# A nanobody against an AbiV family protein

Our target was an AbiV family abortive infection protein from Cnuibacter physcomitrellae, and the sequence used may represent one domain of it. The site was a helical surface, where a patch of valines and a leucine lay among polar and charged side chains.

Target sequence: MAELQQSQRVAFVVEADAAGSLLRDARYLISRMRYAVNDVHSVLAVGSIGVEKLLKLSLGAARLRDGSPWPQLSELKKVGHGVEALDQTVRAELEAGIVDATRPHQIRDALNELDADSTWPRMVAAFDNYGRSGRFHFLNWLADGPDSASSPFGEWQDLETHVAHERPELALAWRSADASDRAEARSTTNEIALRSLATWQAALYAGWRNGAFGDLAQQSSSAIKPE

Starting nanobody: QVQLQESGGGLVQPGGSLRLSCAASGSLFELYTMGWYRQPPGKQREWVATITGRGTKIYADSVKGRFAISRDNAKNTVYLQMNDLKPEDTAVYYCNAWLGKDTSWGQGTQVTVSS

Predicted starting complex, target first:
């Protein structure tokens, strides 16, 4: 009993460090994107794993907060790699934990910023697609022929199209004959995307730091601080 | 494989302080998650504190606020600063290095808090 709890605590903090590192690397990869068709695969690979780790850690921390054991392997298998639904579940656990948070306004402010971010829903959908089946999309086509599933590039292109649709000046810069305007459009698009990921991470960080996911997550919160 | 040697134990009065050190020999120290455990007289070994290679720290409830774990990767050393010591802190303290399936333990250092 106590030895299993000790091993779980060590594993938790080691995984939290890994999640924080992957999310920082995902933001860096986004910031350096030049050609989405070439660069998107590393963003999706690193980002989807980082998002999945942080969400699964948050779910398990909420169970420990509530006096339940860490989720069994069978429960984690049912969740799988579907991070879009898991994000919704973890959001509900965060909101349930606000009542006991040390600074609940910090959590509510972070959630308000996330809810105003129209880019995050498309980003989490892209990570979800990649984690479920999209990472081997064209290998599946070579094996079994084409199907209706979106490619990893297509999901990210939908995200970038959405970003431009909301911002007429950015949409014009993308269509400009001036290469310097298009380079600035690339840079602006990258910054909006990486800030969206950082905003989501900051909401979970606010929850962990303020005790909404219990003591283990609270003590570990520096591991997932967005930088 | 890492080898560990603790030092800094001793006899101290309640309310006093001690600083334990654990010197590691071997390569790859920064990859190890380091910890302190203790075995009180007649009891099982219990976890005290953990520090990851990146410096993330967690503590047992019984020592939170009184003990501070730290590491110096350049010196291959981990520390446990123990403040406001109580008779219940009397134990042999063990340094631990963890890298997944591999676990290494030091020989231990005695801390005695006499009332």
């Amino acid at each position: 009993m106590a030895e299993l709890q000790q091993s779980q605590r060590v594993a938790f903090v080691v995984e939290a460090d890994a999640a924080g590192s992957l999310l920082r690397d995902a933001r860096y990869l986004i910031s350096r994107m030049r050609y989405a068709v070439n660069d998107v695969h590393s963003v999706l690979a690193v980002g989807s794993i980082g998002v999945e780790k942080l969400l699964k850690l948050s779910l398990g921390a909420a169970r420990l907060r509530d006096g339940s054991p860490w989720p069994q392997l069978s429960e984690l298998k049912k969740v799988g790699h579907g991070v879009e639904a898991l994000d919704q579940t973890v959001r509900a656990e965060l909101e349930a934990g606000i009542v006991d948070a040390t600074r609940p306004h910090q959590i509510r402010d972070a959630l308000n910023e996330l809810d105003a971010d129209s880019t995050w829903p498309r980003m989490v959908a892209a990570f979800d697609n990649y984690g479920r089946s999209g990472r081997f999309h064209f290998l599946n086509w070579l094996a079994d022929g084409p199907d209706s599933a979106s490619s990893p590039f297509g999901e990210w292109q939908d995200l970038e199209t959405h970003v431009a649709h909301e911002r007429p000046e950015l949409a014009l810069a993308w269509r400009s004959a001036d290469a310097s305007d298009r380079a600035e459009a690339r840079s602006t698009t990258n910054e909006i995307a990486l800030r969206s990921l950082a905003t989501w991470q900051a909401a979970l960080y606010a929850g962990w730091r303020n005790g909404a996911f219990g003591d283990l997550a609270q003590q570990s919160s520096s591991a997932i601080k967005p930088e | 494989q890492v080898q560990l040697q603790e030092s800094g134990g001793g006899l101290v009065q309640p309310g006093g302080s001690l600083r334990l050190s654990c010197a590691a020999s071997g390569s790859l120290f920064e990859l190890y998650t380091m910890g302190w455990y203790r075995q009180p007289p007649g009891k099982q070994r219990e976890w005290v504190a953990t520090i990851t290679g990146r410096g993330t720290k967690i503590y047992a409830d019984s020592v939170k606020g009184r003990f501070a774990i730290s590491r110096d990767n350049a010196k291959n050393t981990v520390y446990l600063q123990m403040n406001d010591l109580k008779p219940e802190d009397t134990a042999v303290y063990y340094c631990n290095a963890w890298l997944g399936k591999d676990t290494s333990w030091g020989q231990g250092t005695q801390v005695t808090v006499s009332s």

All the structures and binding effects here were computed rather than measured. Residues are numbered sequentially along each chain, not by an antibody scheme.

At the outset, the binder's Thr33, Thr50 and Trp98 between them covered the target's Val10 and Val14. In the binder's CDR2 loop, Thr52, Arg54 and Thr56 hydrogen-bonded to target Asp17, while Ile58 lay against target Arg9, Val13, Leu216 and Gln219. From the framework, Tyr37 and Trp47 met target Gln6, and Lys64 formed a salt bridge with target Asp215. Each round applied mutations to the best design so far.

## CDR2 along the helices

Round 1 tried T56V+I58V+Y59F, and the prediction was that the nanobody would likely bind worse. Binder Thr56 had hydrogen-bonded to target Asp17, Ile58 had rested on the helices, and Tyr59 had bonded to target Gln219 through its backbone. The variant could not be placed reliably, so its contacts were unknown. Valine lacks threonine's hydroxyl and is shorter than isoleucine, and either loss may have mattered. The starting design was kept.

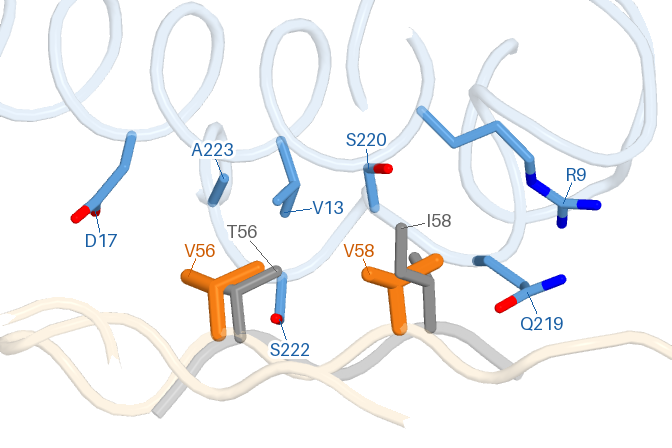
T56V and I58V near target Arg9, Val13, Asp17 and Gln219, with old side chains in gray, new ones in orange and target residues in blue. Each close-up shows one of several predicted models, with close polar atoms joined by dashes; the discussion ignores those that don't recur across predictions.

In round 2, T33V+T50I+R54K was computed against the starting design, and the outcome was positive for binding. Binder residue 33 shifted from target Val14 to Val10, and Ile50 reached target Arg9 as well as Val10. Binder Lys54 kept the hydrogen bond to target Ser21 but gave up the one to the Asp17 backbone, and binder Trp47 lost touch with target Gln6. Nonpolar side chains plausibly suited the valine patch better than threonines did, though no mutation was tested alone. All three were carried forward.

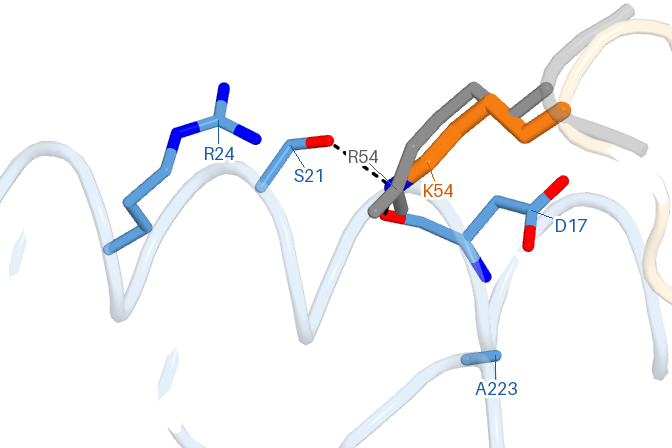
R54K beside target Asp17, Ser21 and Arg24.

## CDR3 and the target's Gln6

With W98V+T103E, in round 3, the binder was predicted to grip the target better. Its Trp98 had leaned on target Val10, whereas the smaller valine only grazed Gln6 and Val10. Binder Thr103 had lacked a steady partner, but the longer glutamate hydrogen-bonded to target Gln6. The gain could have come from that bond, from removing a bulky ring, or from both. This became the best design so far.

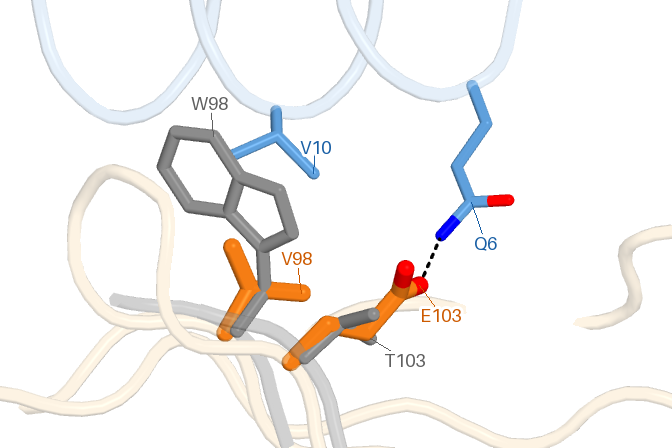
W98V and T103E with target Gln6 and Val10.

## The valine patch and its neighbors

With I50Y+K54R+K57T in place for round 4, the target was engaged far worse, by prediction, than by the best design so far. Binder Ile50 had nestled against target Arg9, Val10 and Val13, Lys54 had bonded to target Ser21, and Lys57 had only brushed target Gln219 and Ser220. No dependable arrangement emerged for the variant. A tyrosine ring may have been too large for the space at position 50, but that was only an inference. The mutations were dropped.

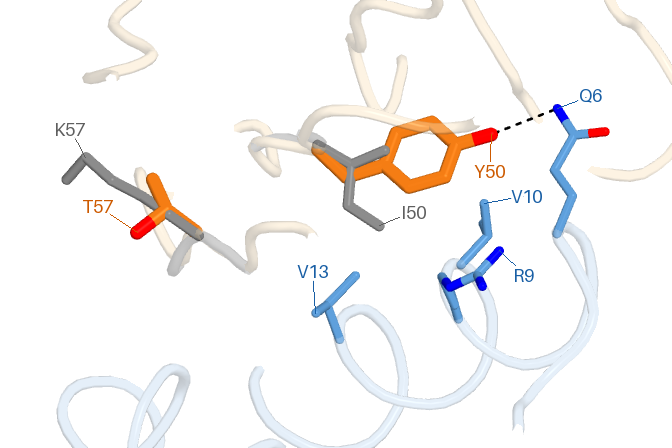
I50Y and K57T, shown with target Gln6, Arg9, Val10 and Val13.

In round 5, the affinity of the V33T+I50T+T52S+G53S variant was estimated to be lower than that of the best design so far. Binder Thr33 still met target Val10, Ser52 still bonded to target Asp17, and Ser53 found no partner. The clearest loss was at binder position 50, where threonine merely skimmed target Val13. New hydrogen bonds, from binder Tyr37 to target Arg9 and binder Asn96 to target Gln6, apparently did not make up for the thinner packing, and the variant was set aside.

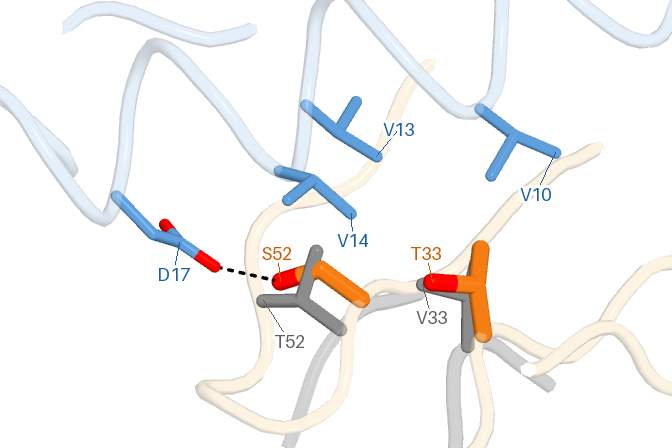
T52S and V33T against target Val10, Val13, Val14 and Asp17.

Given V33P+I50R in round 6, the nanobody was expected to bind far worse. Its Val33 and Ile50 had both rested on target Val10, and the new complex was too uncertain to read. Proline may have distorted the binder's backbone, while arginine would have brought a positive charge up to the target's valines and Arg9. Neither was retained.

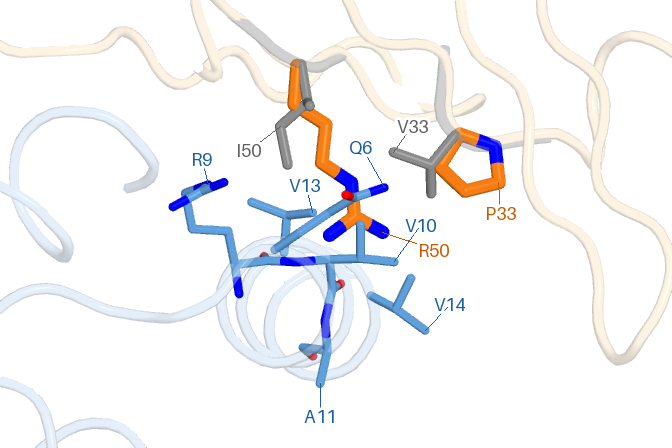
I50R and V33P laid onto the earlier design's pose, near target Arg9, Val10, Val13 and Val14.

Round 7 compared I50M+T56D with the best design so far, and the computed outcome was strongly negative for binding. Again there was no trustworthy placement. Binder Thr56 had touched target Val13, Ser220 and Ala223 while bonding to Asp17, so an aspartate there would probably have faced a like charge. Flexible methionine may also have fitted the valine patch less well than branched isoleucine. The round 3 design stayed.

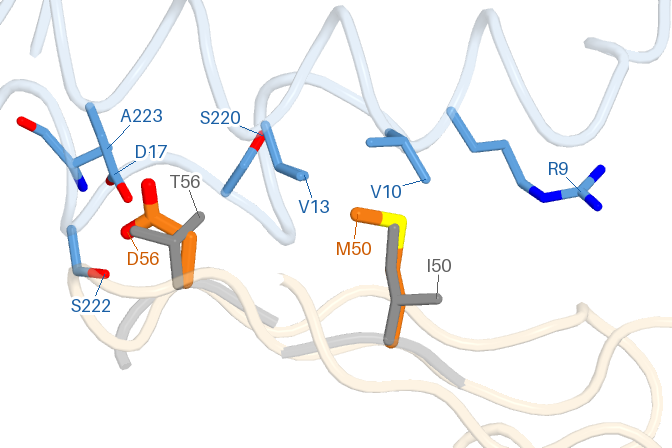
T56D and I50M overlaid on the earlier design's pose, with target Arg9, Val10, Val13, Asp17 and Ser220.

## Around the target's Asp17 and Gln219

With T52S+Y59H, in round 8, the modelled binder gripped the target better. Its Ser52 packed less against target Asp17 but preserved the hydrogen bond, along with the Val13 contact. Binder His59 kept the backbone bond to target Gln219 and added one through its side chain. Elsewhere, binder Val33 reached target Val13, and binder Asn96 bonded to target Gln6. These additions may explain the gain, and they suggested that serine at 52 had not been the main problem in round 5. Both mutations were adopted.

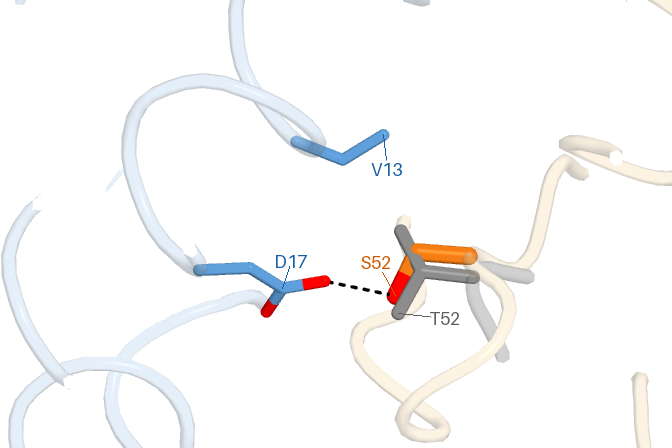
T52S beside target Val13 and Asp17.

Round 9 put K54F+N96S in place, and predicted engagement was worse than for the best design so far. Binder Phe54 still lay against target Asp17 and removed the positive charge near Arg24, but it could not hydrogen-bond to Ser21. The shorter Ser96 of the binder lost the bond to target Gln6. Either missing bond could have been responsible, and the pair was discarded.

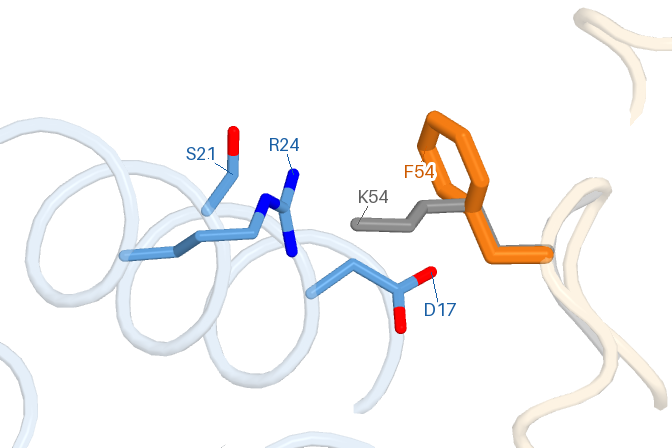
K54F with target Asp17, Ser21 and Arg24.

Incorporating L28G+K57S+I58L+D102E in round 10 was predicted to boost affinity. Binder Leu58 covered the same target residues as isoleucine had, Ser57 remained at the fringe, and positions 28 and 102 made no lasting contact before or after. Binder His59 even lost its side-chain bond to target Gln219. The contacts did not explain this gain, but all four mutations went forward.

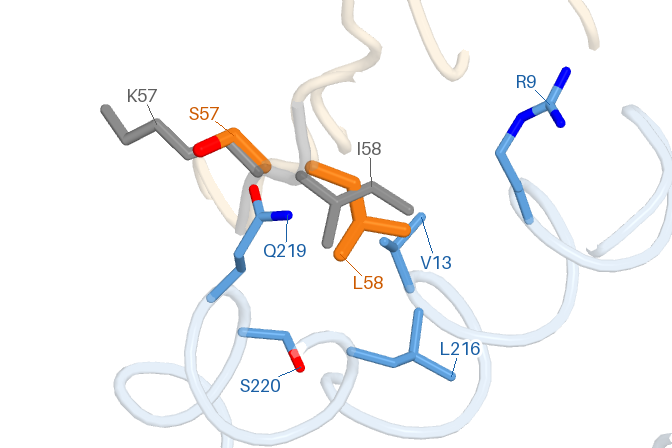
I58L and K57S near target Arg9, Val13, Leu216, Gln219 and Ser220.

## The rim of the interface

For round 11, the M34L+G53S variant's estimated affinity was close to that of the best design so far. Binder residue 34, which usually points into a nanobody's core, engaged the target in neither form, and Ser53 only grazed target Asp17. With so little changed at the interface, a flat result made sense. The mutations were not kept.

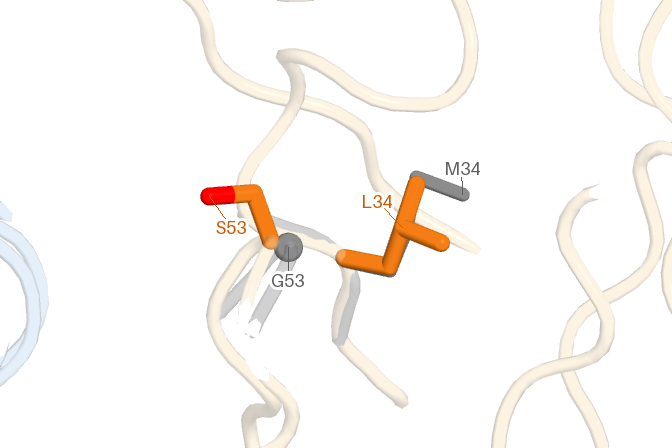
G53S and M34L, with no target residue close enough to be drawn.

Given G53S+G55D in round 12, the nanobody was expected to bind about as before. Neither binder position held a steady contact with the target, with glycine or with its replacement, so this turn seemed to tolerate small polar side chains without profiting from them. The round 10 design remained.

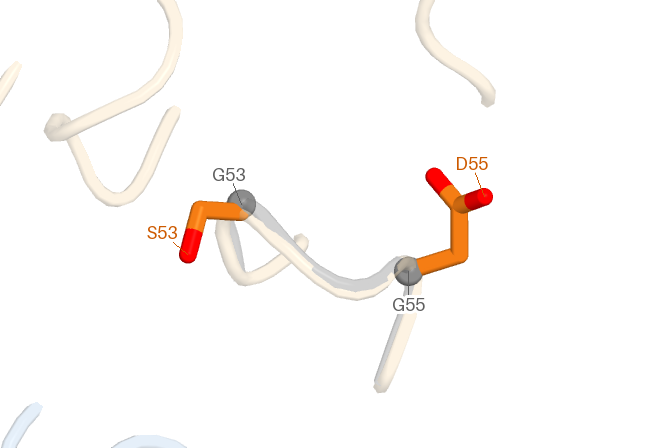
G55D and G53S, with no target residue near enough to show.

## Along the helix from the target's Gln6 to Arg24

In round 13, I50S+N96D was computed against the best design so far, with a strongly negative outcome for binding. The binder's Ile50 had spanned target Arg9, Val10 and Val13, and small, polar serine held none of them. Binder Asp96 turned a faint touch on target Gln6 into a hydrogen bond, which left the lost packing as the likelier cause. The pair was rejected.

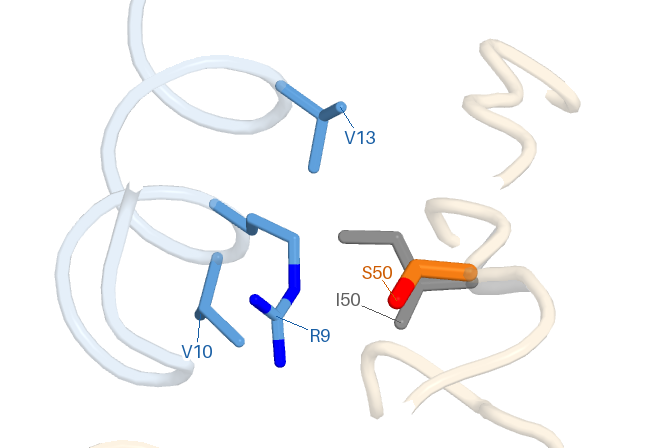
I50S facing target Arg9, Val10 and Val13.

With I50V+K54F, in round 14, the binder's predicted grip was worse. Its Val50, just one carbon smaller than isoleucine, made only glancing contact with target Arg9, and Phe54 again lacked the bond to target Ser21. Being nonpolar was apparently not enough to preserve the packing at position 50, although the two effects could not be separated. Neither mutation was taken up.

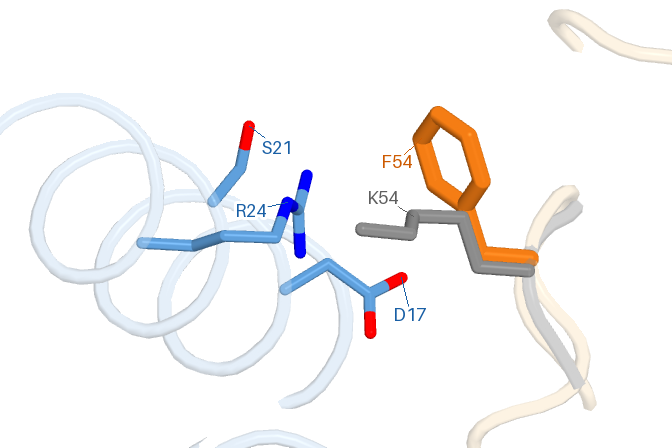
K54F next to target Asp17, Ser21 and Arg24.

With K54R+V98N in place for round 15, the target was predicted to be engaged worse than by the best design so far. Binder Arg54 regained the bond to the backbone of target Asp17 and, like lysine, sat near Arg24. Binder Asn98 still met target Val10, but binder Ile50 no longer did. A polar amide may have unsettled the packing around that valine, though arginine could also have contributed. The variant was not kept.

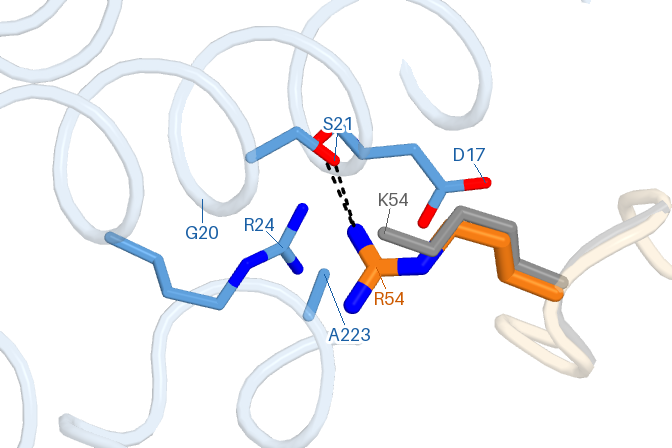
K54R among target Asp17, Gly20, Ser21 and Arg24.

## The whole interface

The best design overall came from round 10 and carried L28G+T33V+T50I+T52S+R54K+K57S+I58L+Y59H+W98V+D102E+T103E. It was predicted to bind far better than the starting nanobody, and its interface was modelled with confidence.

Final sequence: QVQLQESGGGLVQPGGSLRLSCAASGSGFELYVMGWYRQPPGKQREWVAIISGKGTSLHADSVKGRFAISRDNAKNTVYLQMNDLKPEDTAVYYCNAVLGKEESWGQGTQVTVSS

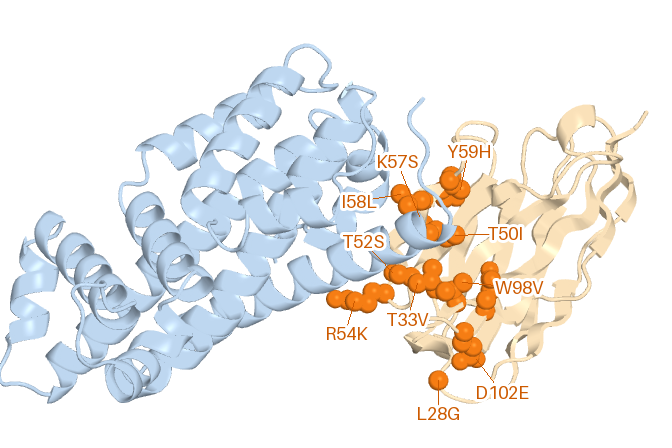
The whole final complex, with the target in pale blue, the binder in pale orange and the side chains that differ from the start as orange spheres.

So what did this target want? Mutations always came in groups, so the preference at any one position is an inference. The predictions favored aliphatic side chains over the target's Val10 and Val13, supplied by binder Val33, Ile50, Leu58 and Val98. The case was strongest for Ile50, since every variant that replaced it fared worse, whether the substitute was smaller, aromatic, flexible or charged.

Around that patch, the predictions favored hydrogen-bonding partners: hydroxyls at binder positions 52 and 56 for target Asp17, lysine at 54 for target Ser21, and binder Tyr37 and Glu103 for target Gln6. The binder's backbone at position 59 held target Gln219, and its Lys64 paired with target Asp215.

The changes to avoid, as computed, were those that thinned the nonpolar cover, put polar or charged groups on the valines, set an acid beside target Asp17, or traded binder Lys54 for phenylalanine or arginine. The substitutions tried at binder positions 34, 53 and 55 offered no predicted benefit.